Mutations in a minibinder against a DUF2750 protein

The target was a bacterial DUF2750 domain-containing protein.

Target sequence: MLLDRATCDANHRRFIERVVEKEMVWYLSHPAGVANSVSNDDEETTVLMFWSDRAYATRARSNGFEDYEETSMDLFDFLFRWLPGMSEDGVLAGTNWTGDLIGVECDPFELREEIESEMPVELQQNHKDRYDALNK

Starting binder: MKIKKVTVYDKDGNEKESVDFAPIKGRRRFSFVKFSPDWPVGDYKLIVEDEDGERKEFTLPYDYSFAFISLKKILKLFEQ

Backbone model:
């Protein structure tokens, strides 16, 4: 149990660091949706899975998601278009889950705050400018 | 009742997306209709068809503030 928690926490921290660095988030897409799992705390709660690297998504794809495709989105779309919708639907985010679908489960707004706290000022300003441009 | 298909049209009647929600093999899917950031702001028309062939039309304003509308939300609209 201690090793599994430490691995999940390390994977989560790596997710935060790398999505800020690469400005890109990977997931498993289908024309009608995305791959999901269920919360360890509540079997009625859906968890949508996201990865910092394509290879991590490929590992999960090989474990029962073969009909899906590794797909990326830019970090702005993730933070401002996906996470708010996930919050509205009451679904959680799983960050860098292993191929066995084990990892940290995040509230969408808390995840956005955590990612934004790691962003350099220049990236924060870029996102603010993009957001303001959409609202004009 | 289950939703079989959703088709999205823009304000000019152009088809932007058509999604079939047929069951898939393997692991589960969170089902939705994706709205592209490339689509212009405006009202979109959703034609929603259930498994029995009944169709209903809904208008959904789009302004970049969301990436998708989930099948769960679409079903709630259909059952009103």
């Amino acid at each position: 149990m201690l090793l599994d928690r430490a691995t999940c926490d390390a994977n989560h921290r790596r997710f935060i660091e790398r999505v800020v660095e690469k400005e890109m988030v990977w997931y498993l897409s289908h024309p009608a949706g995305v791959a999901n799992s269920v919360s360890n705390d509540d079997e009625e709660t859906t968890v949508l899975m996201f990865w910092s690297d394509r290879a991590y998504a490929t590992r999960a794809r090989s474990n029962g998601f073969e009909d899906y495709e590794e797909t990326s989105m830019d970090l702005f779309d993730f933070l401002f278009r996906w996470l708010p919708g996930m919050s509205e639907d009451g679904v959680l985010a799983g960050t860098n889950w292993t191929g066995d679908l084990i990892g940290v489960e995040c509230d969408p707004f808390e995840l956005r705050e955590e990612i934004e706290s790691e962003m350099p000022v220049e990236l924060q300003q870029n996102h603010k400018d993009r957001y303001d441009a959409l609202n004009k | 009742m289950k939703i079989k298909k959703v088709t999205v049209y823009d304000k000019d009647g152009n088809e932007k997306e058509s999604v079939d929600f047929a069951p898939i093999k393997g692991r589960r899917r969170f089902s939705f209709v994706k709205f592209s950031p490339d689509w212009p702001v405006g009202d979109y028309k959703l034609i929603v068809e259930d498994e029995d062939g009944e169709r209903k039309e809904f208008t959904l304003p789009y302004d970049y503030s969301f990436a998708f509308i989930s099948l769960k939300k679409i079903l709630k609209l259909f059952e009103q």

All structures and binding outcomes here were predicted by computer rather than measured.

1. The first candidate carried A67->W, and its modelled interface deteriorated sharply from the starting baseline. Binder A67, in a loop, had packed against target R81 and W82 and formed a backbone hydrogen bond with R81. With tryptophan, no reliable binding arrangement emerged, probably because the space suited only a small side chain.

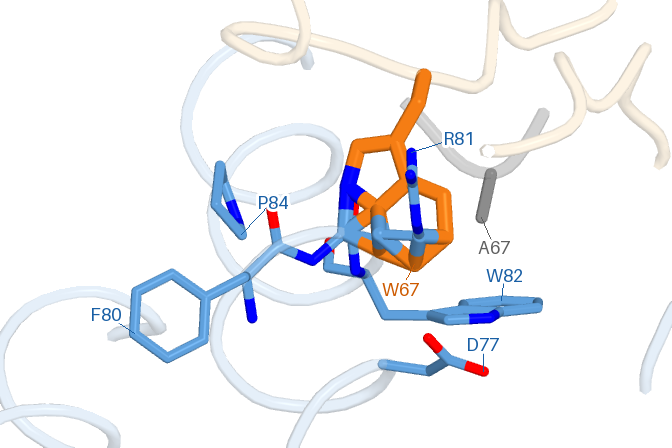
A67->W near target F80, R81 and W82, with the old side chain gray, the new one orange and target residues blue. Throughout, dashed lines are the polar contacts of just the one model drawn; the text counts only contacts that most of the models share.

2. With F68->H, predicted affinity decreased greatly. The binder's phenylalanine had reached from a strand onto target W82, G85 and M86, a largely nonpolar helical surface. Histidine left the binder's placement uncertain, suggesting that a smaller, polar ring could not cover this patch adequately.

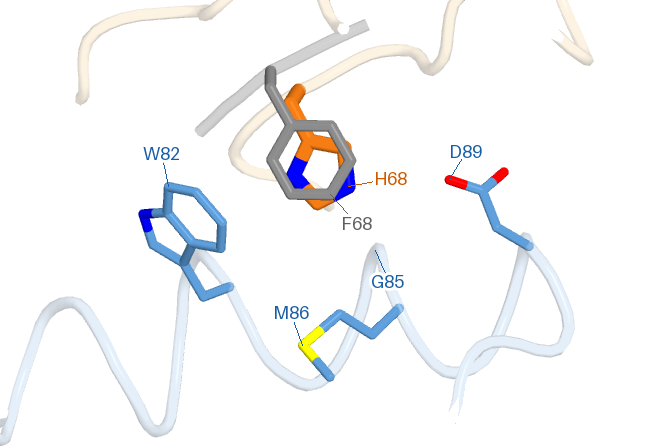
F68->H beside target W82, G85 and M86.

3. Together, F35->W and F68->N were expected to hurt badly. Binder F35 had hydrogen-bonded to target R81 through its loop backbone, and the double mutant could not be placed dependably. Replacing the ring at binder position 68 with a polar amide may have been enough, but the mutations were not tested separately.

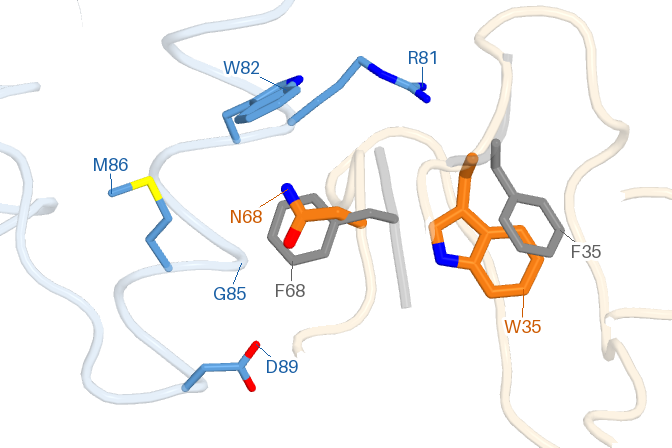
F35->W and F68->N with target R81, W82, G85 and M86.

4. F68->M caused a large drop in predicted affinity. Methionine preserved nonpolar character, yet the model settled on no convincing complex. The surface around target G85, exposed by glycine's lack of a side chain, apparently needed a broad, flat partner as well as a hydrophobic one.

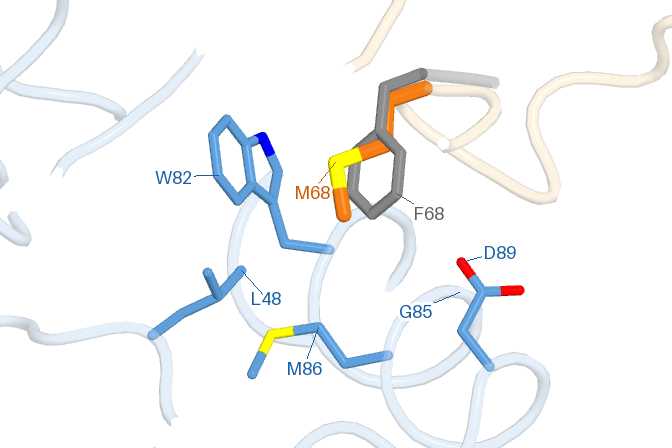
F68->M facing target W82, G85 and M86.

5. The loop mutations I24->V and F66->I left the modelled interface about as good as the baseline's. Binder V24 still touched target H30 and Y68, and binder I66 kept the backbone hydrogen bond to target R81. Binder R29 gained contact with target Y68, while binder A67 lost its backbone bond to R81. Neither mutation was retained.

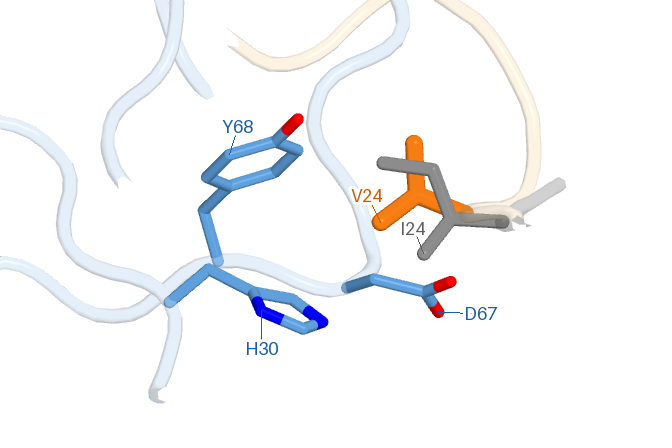
I24->V near target H30, D67 and Y68.

6. The modelled interface deteriorated severely with R29->S. The binder's loop arginine had lain against target H30, A32 and G33, and serine left the complex poorly defined. Since arginine had made no salt bridge, its long hydrocarbon stem was probably what was missed.

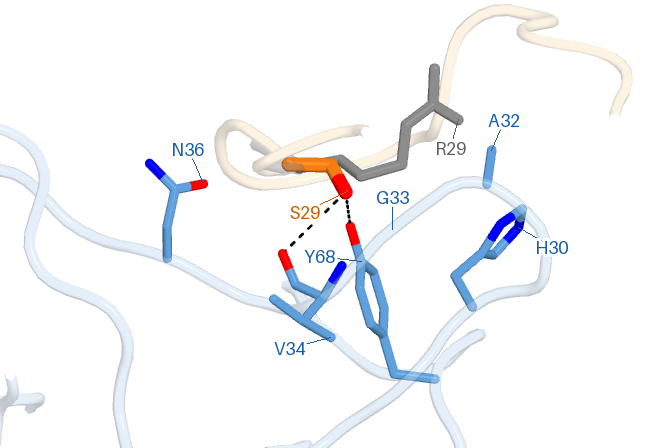
R29->S beside target H30, A32 and G33.

7. R29->L increased predicted affinity and became the baseline. Leucine kept arginine's contacts, added packing on target V34 and Y68, and made a backbone hydrogen bond to target N36. Binder R28 also bonded to N36, and binder R27 formed a salt bridge with target D67, although binder I24 lost its contacts. A branched, nonpolar side chain seemed to seat this loop more snugly.

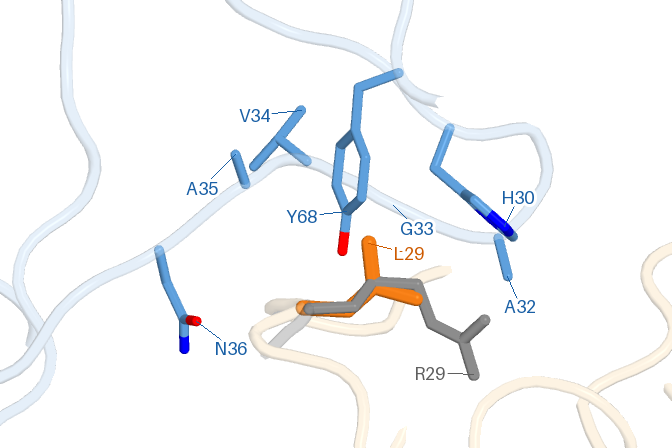
R29->L among target H30, A32, G33, V34 and Y68.

8. The loop pair P37->S and Y64->K was expected to help, and both entered the baseline. Binder S37 only grazed target R81, against which proline had packed. Binder K64 preserved tyrosine's backbone bond to R81 and its packing on target L134. Elsewhere, binder V41 reached target N135, and binder F68 lost touch with target M86. These shifts did not clearly explain the gain or assign it to either mutation.

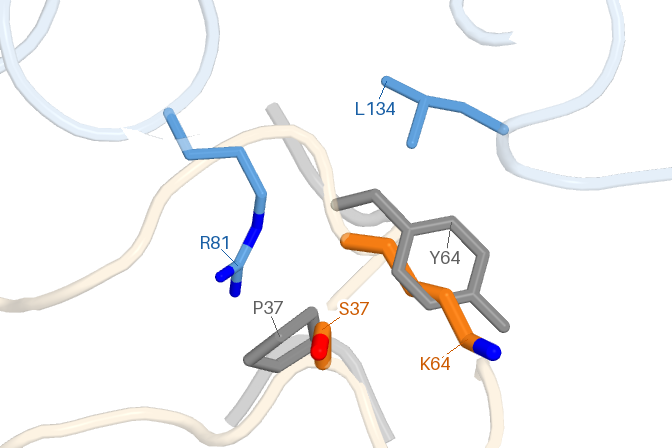
P37->S and Y64->K near target R81 and L134.

9. Predicted affinity was essentially unchanged by S36->T, so the baseline stood. Both serine and threonine in this binder loop merely brushed target R81, and the extra methyl group apparently found nothing useful to cover.

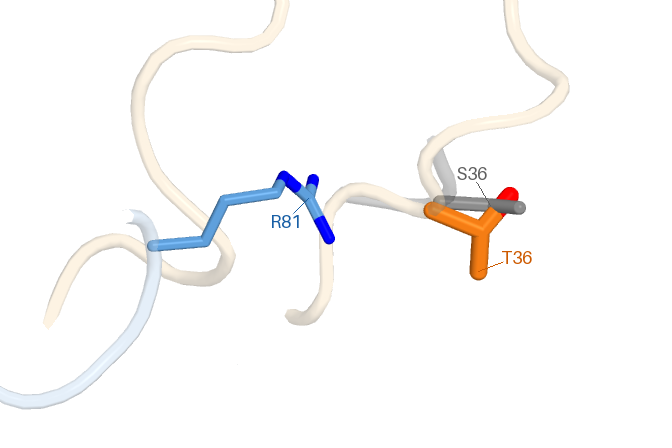
S36->T near target R81.

10. For F30->L, predicted affinity fell steeply. The binder's loop phenylalanine had packed on target V34, N36 and L48. Leucine kept the backbone hydrogen bond to V34 but packed only on L48, suggesting that it was too small to span the site.

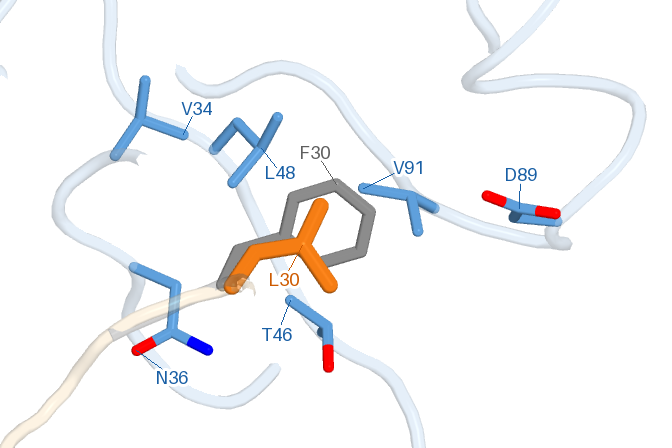
F30->L among target V34, N36 and L48.

11. Combining the strand mutations V19->G and F32->M made little difference to the modelled interface, and the baseline was kept. Glycine gave up binder V19's contact with target A32. Binder M32 reproduced phenylalanine's backbone bond to A32 and its packing on target G33, V34 and W82. Binder K34 gained hydrogen bonds to the backbone of target H30 and G33, and binder F30 reached target D89, while binder V41 left target N135. Gains and losses may have cancelled.

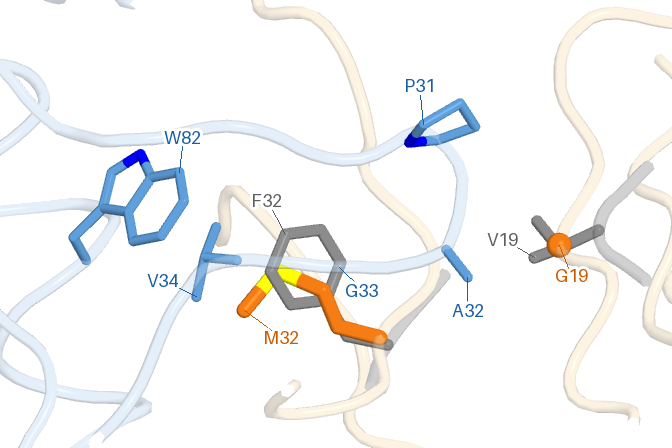
V19->G and F32->M with target A32, G33, V34 and W82.

12. V19->L was expected neither to help nor to hurt, and was not adopted. Leucine rested on target A32 as valine had, and binder F30 again reached target D89. Extra bulk at position 19 seemed to offer little.

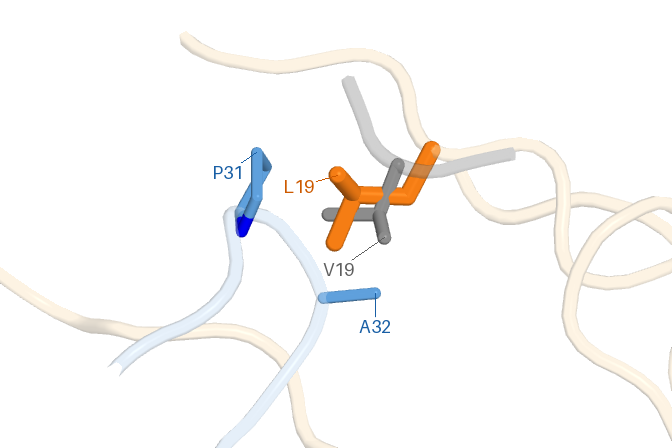
V19->L beside target P31 and A32.

13. With F30->M and K73->E, the modelled interface deteriorated greatly. Binder M30 packed on target L48, D89 and V91 but no longer on V34 or N36. On the binder's helix, glutamate removed K73's salt bridge with target E88 and put a negative charge near target D89. Either altered packing or repulsion could have been responsible.

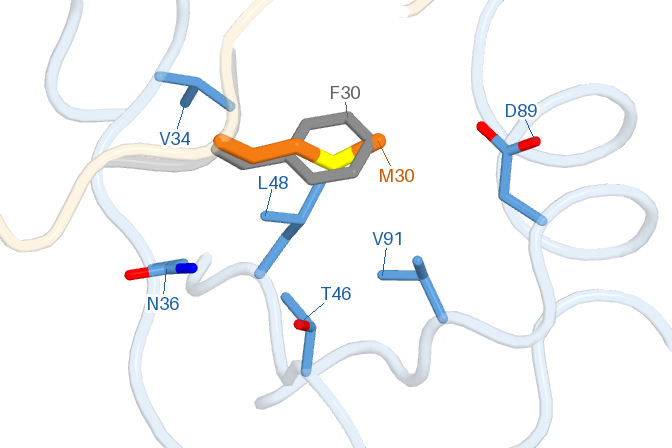
F30->M among target V34, N36, L48, D89 and V91.

14. D63->I with F68->L lowered predicted affinity drastically. Binder D63, in a loop, had scarcely met target L134 and N135, whereas binder F68 had covered target W82 and G85. The candidate had no trustworthy binding geometry. Earlier results made loss of the ring the likelier cause, though D63->I was never tested alone.

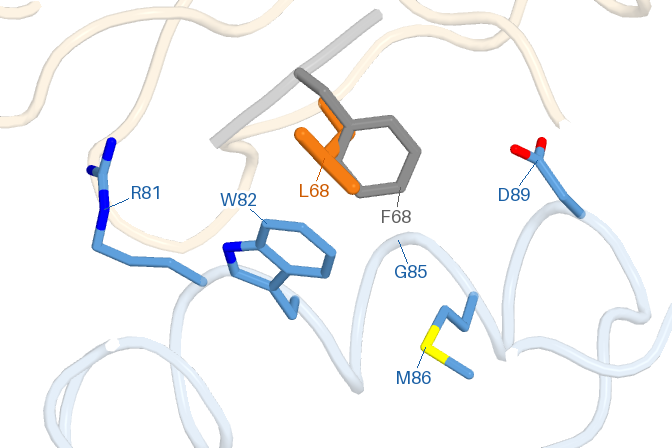
F68->L facing target W82, G85 and M86.

15. L29->S was expected to hurt considerably. Serine retained the backbone bond to target N36 but lost all of leucine's packing. Binder R27 also lost its salt bridge to target D67, and binder R28 its contacts with target N63 and F65. The side chain at position 29 thus appeared to support the surrounding loop.

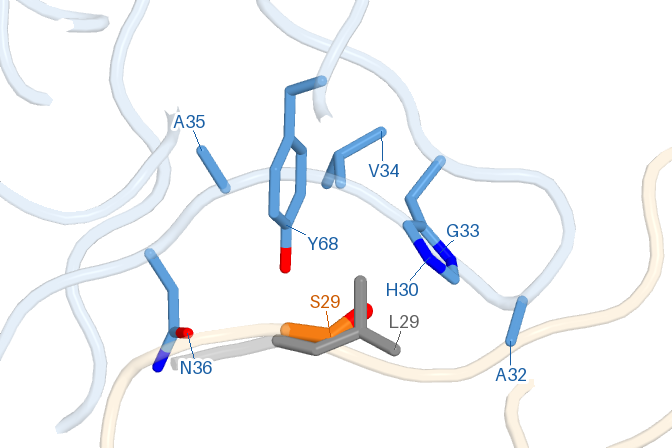
L29->S among target H30, A32, G33, V34, N36 and Y68.

16. The modelled interface improved with F32->M and S65->K, which formed the new baseline. Binder S65, in a loop, had made only glancing contacts, whereas lysine packed on target Y131 and L134, plausibly through its hydrocarbon stem. Binder M32 kept phenylalanine's contacts, and the gains at binder F30 and K34 seen in candidate 11 returned. That candidate's neutral result hinted that lysine mattered, but S65->K was not isolated.

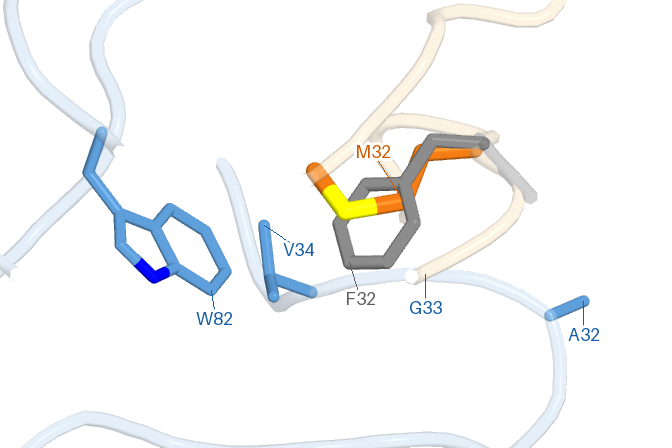
F32->M beside target A32, G33, V34 and W82.

17. Predicted affinity decreased with L29->E, leaving the baseline in place. Glutamate lost leucine's packing and only skimmed target N36. Binder R28 lost its backbone bonds to target N36 and Y68, and binder M32 its packing on target G33. A carboxylate was presumably ill suited to a site that rewarded nonpolar contact.

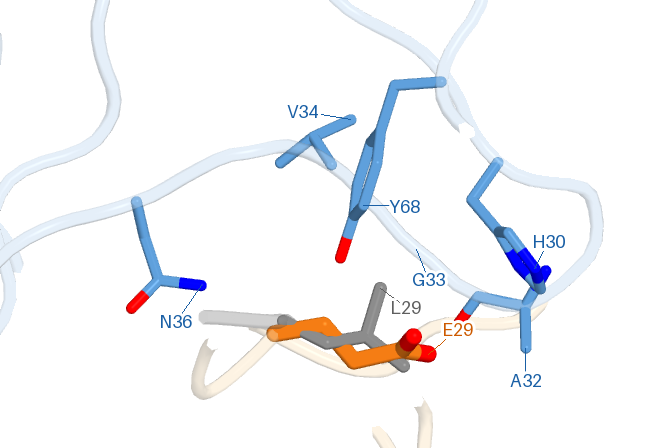
L29->E near target H30, V34, N36 and Y68.

Candidate 16 was the best overall, carrying R29->L, F32->M, P37->S, Y64->K and S65->K. Its interface was confidently modelled, and its predicted affinity was far above that of the starting binder.

Final binder: MKIKKVTVYDKDGNEKESVDFAPIKGRRLFSMVKFSSDWPVGDYKLIVEDEDGERKEFTLPYDKKFAFISLKKILKLFEQ

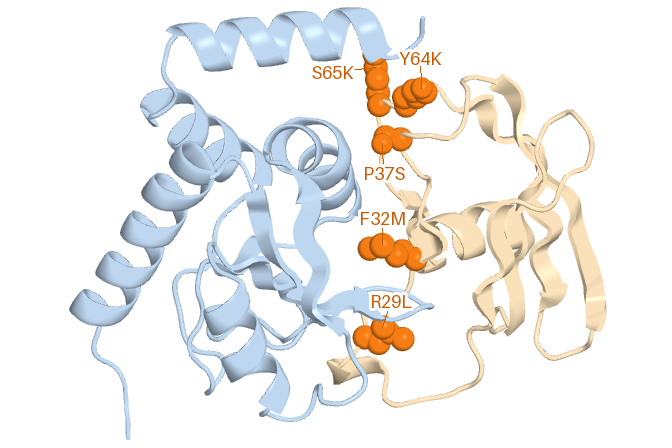
The final complex, with the target pale blue, the binder pale orange and side chains that differ from the start as orange spheres.

The predictions favored a binder that gripped both the target loop from H30 to N36 and the helix from R81 to D89. Against the loop, they preferred leucine at binder position 29 and phenylalanine at 30, with methionine or phenylalanine at 32 bridging to target W82. Against the helix, they preferred a small alanine at binder position 67 and phenylalanine at 68, alongside hydrogen bonds from the binder's backbone to target R81. Lysines at binder positions 64 and 65, near target L134, and at 73, opposite target E88, belonged to the best design, though their individual contributions remained unresolved.

Binder positions 19, 24, 36 and 66 appeared tolerant of the mutations tried. The predictions argued against serine or glutamate at binder position 29, bulk at 67, and replacing the phenylalanines at 30 and 68, even with other hydrophobic residues. More tentatively, they disfavored a negative charge facing target E88 and D89.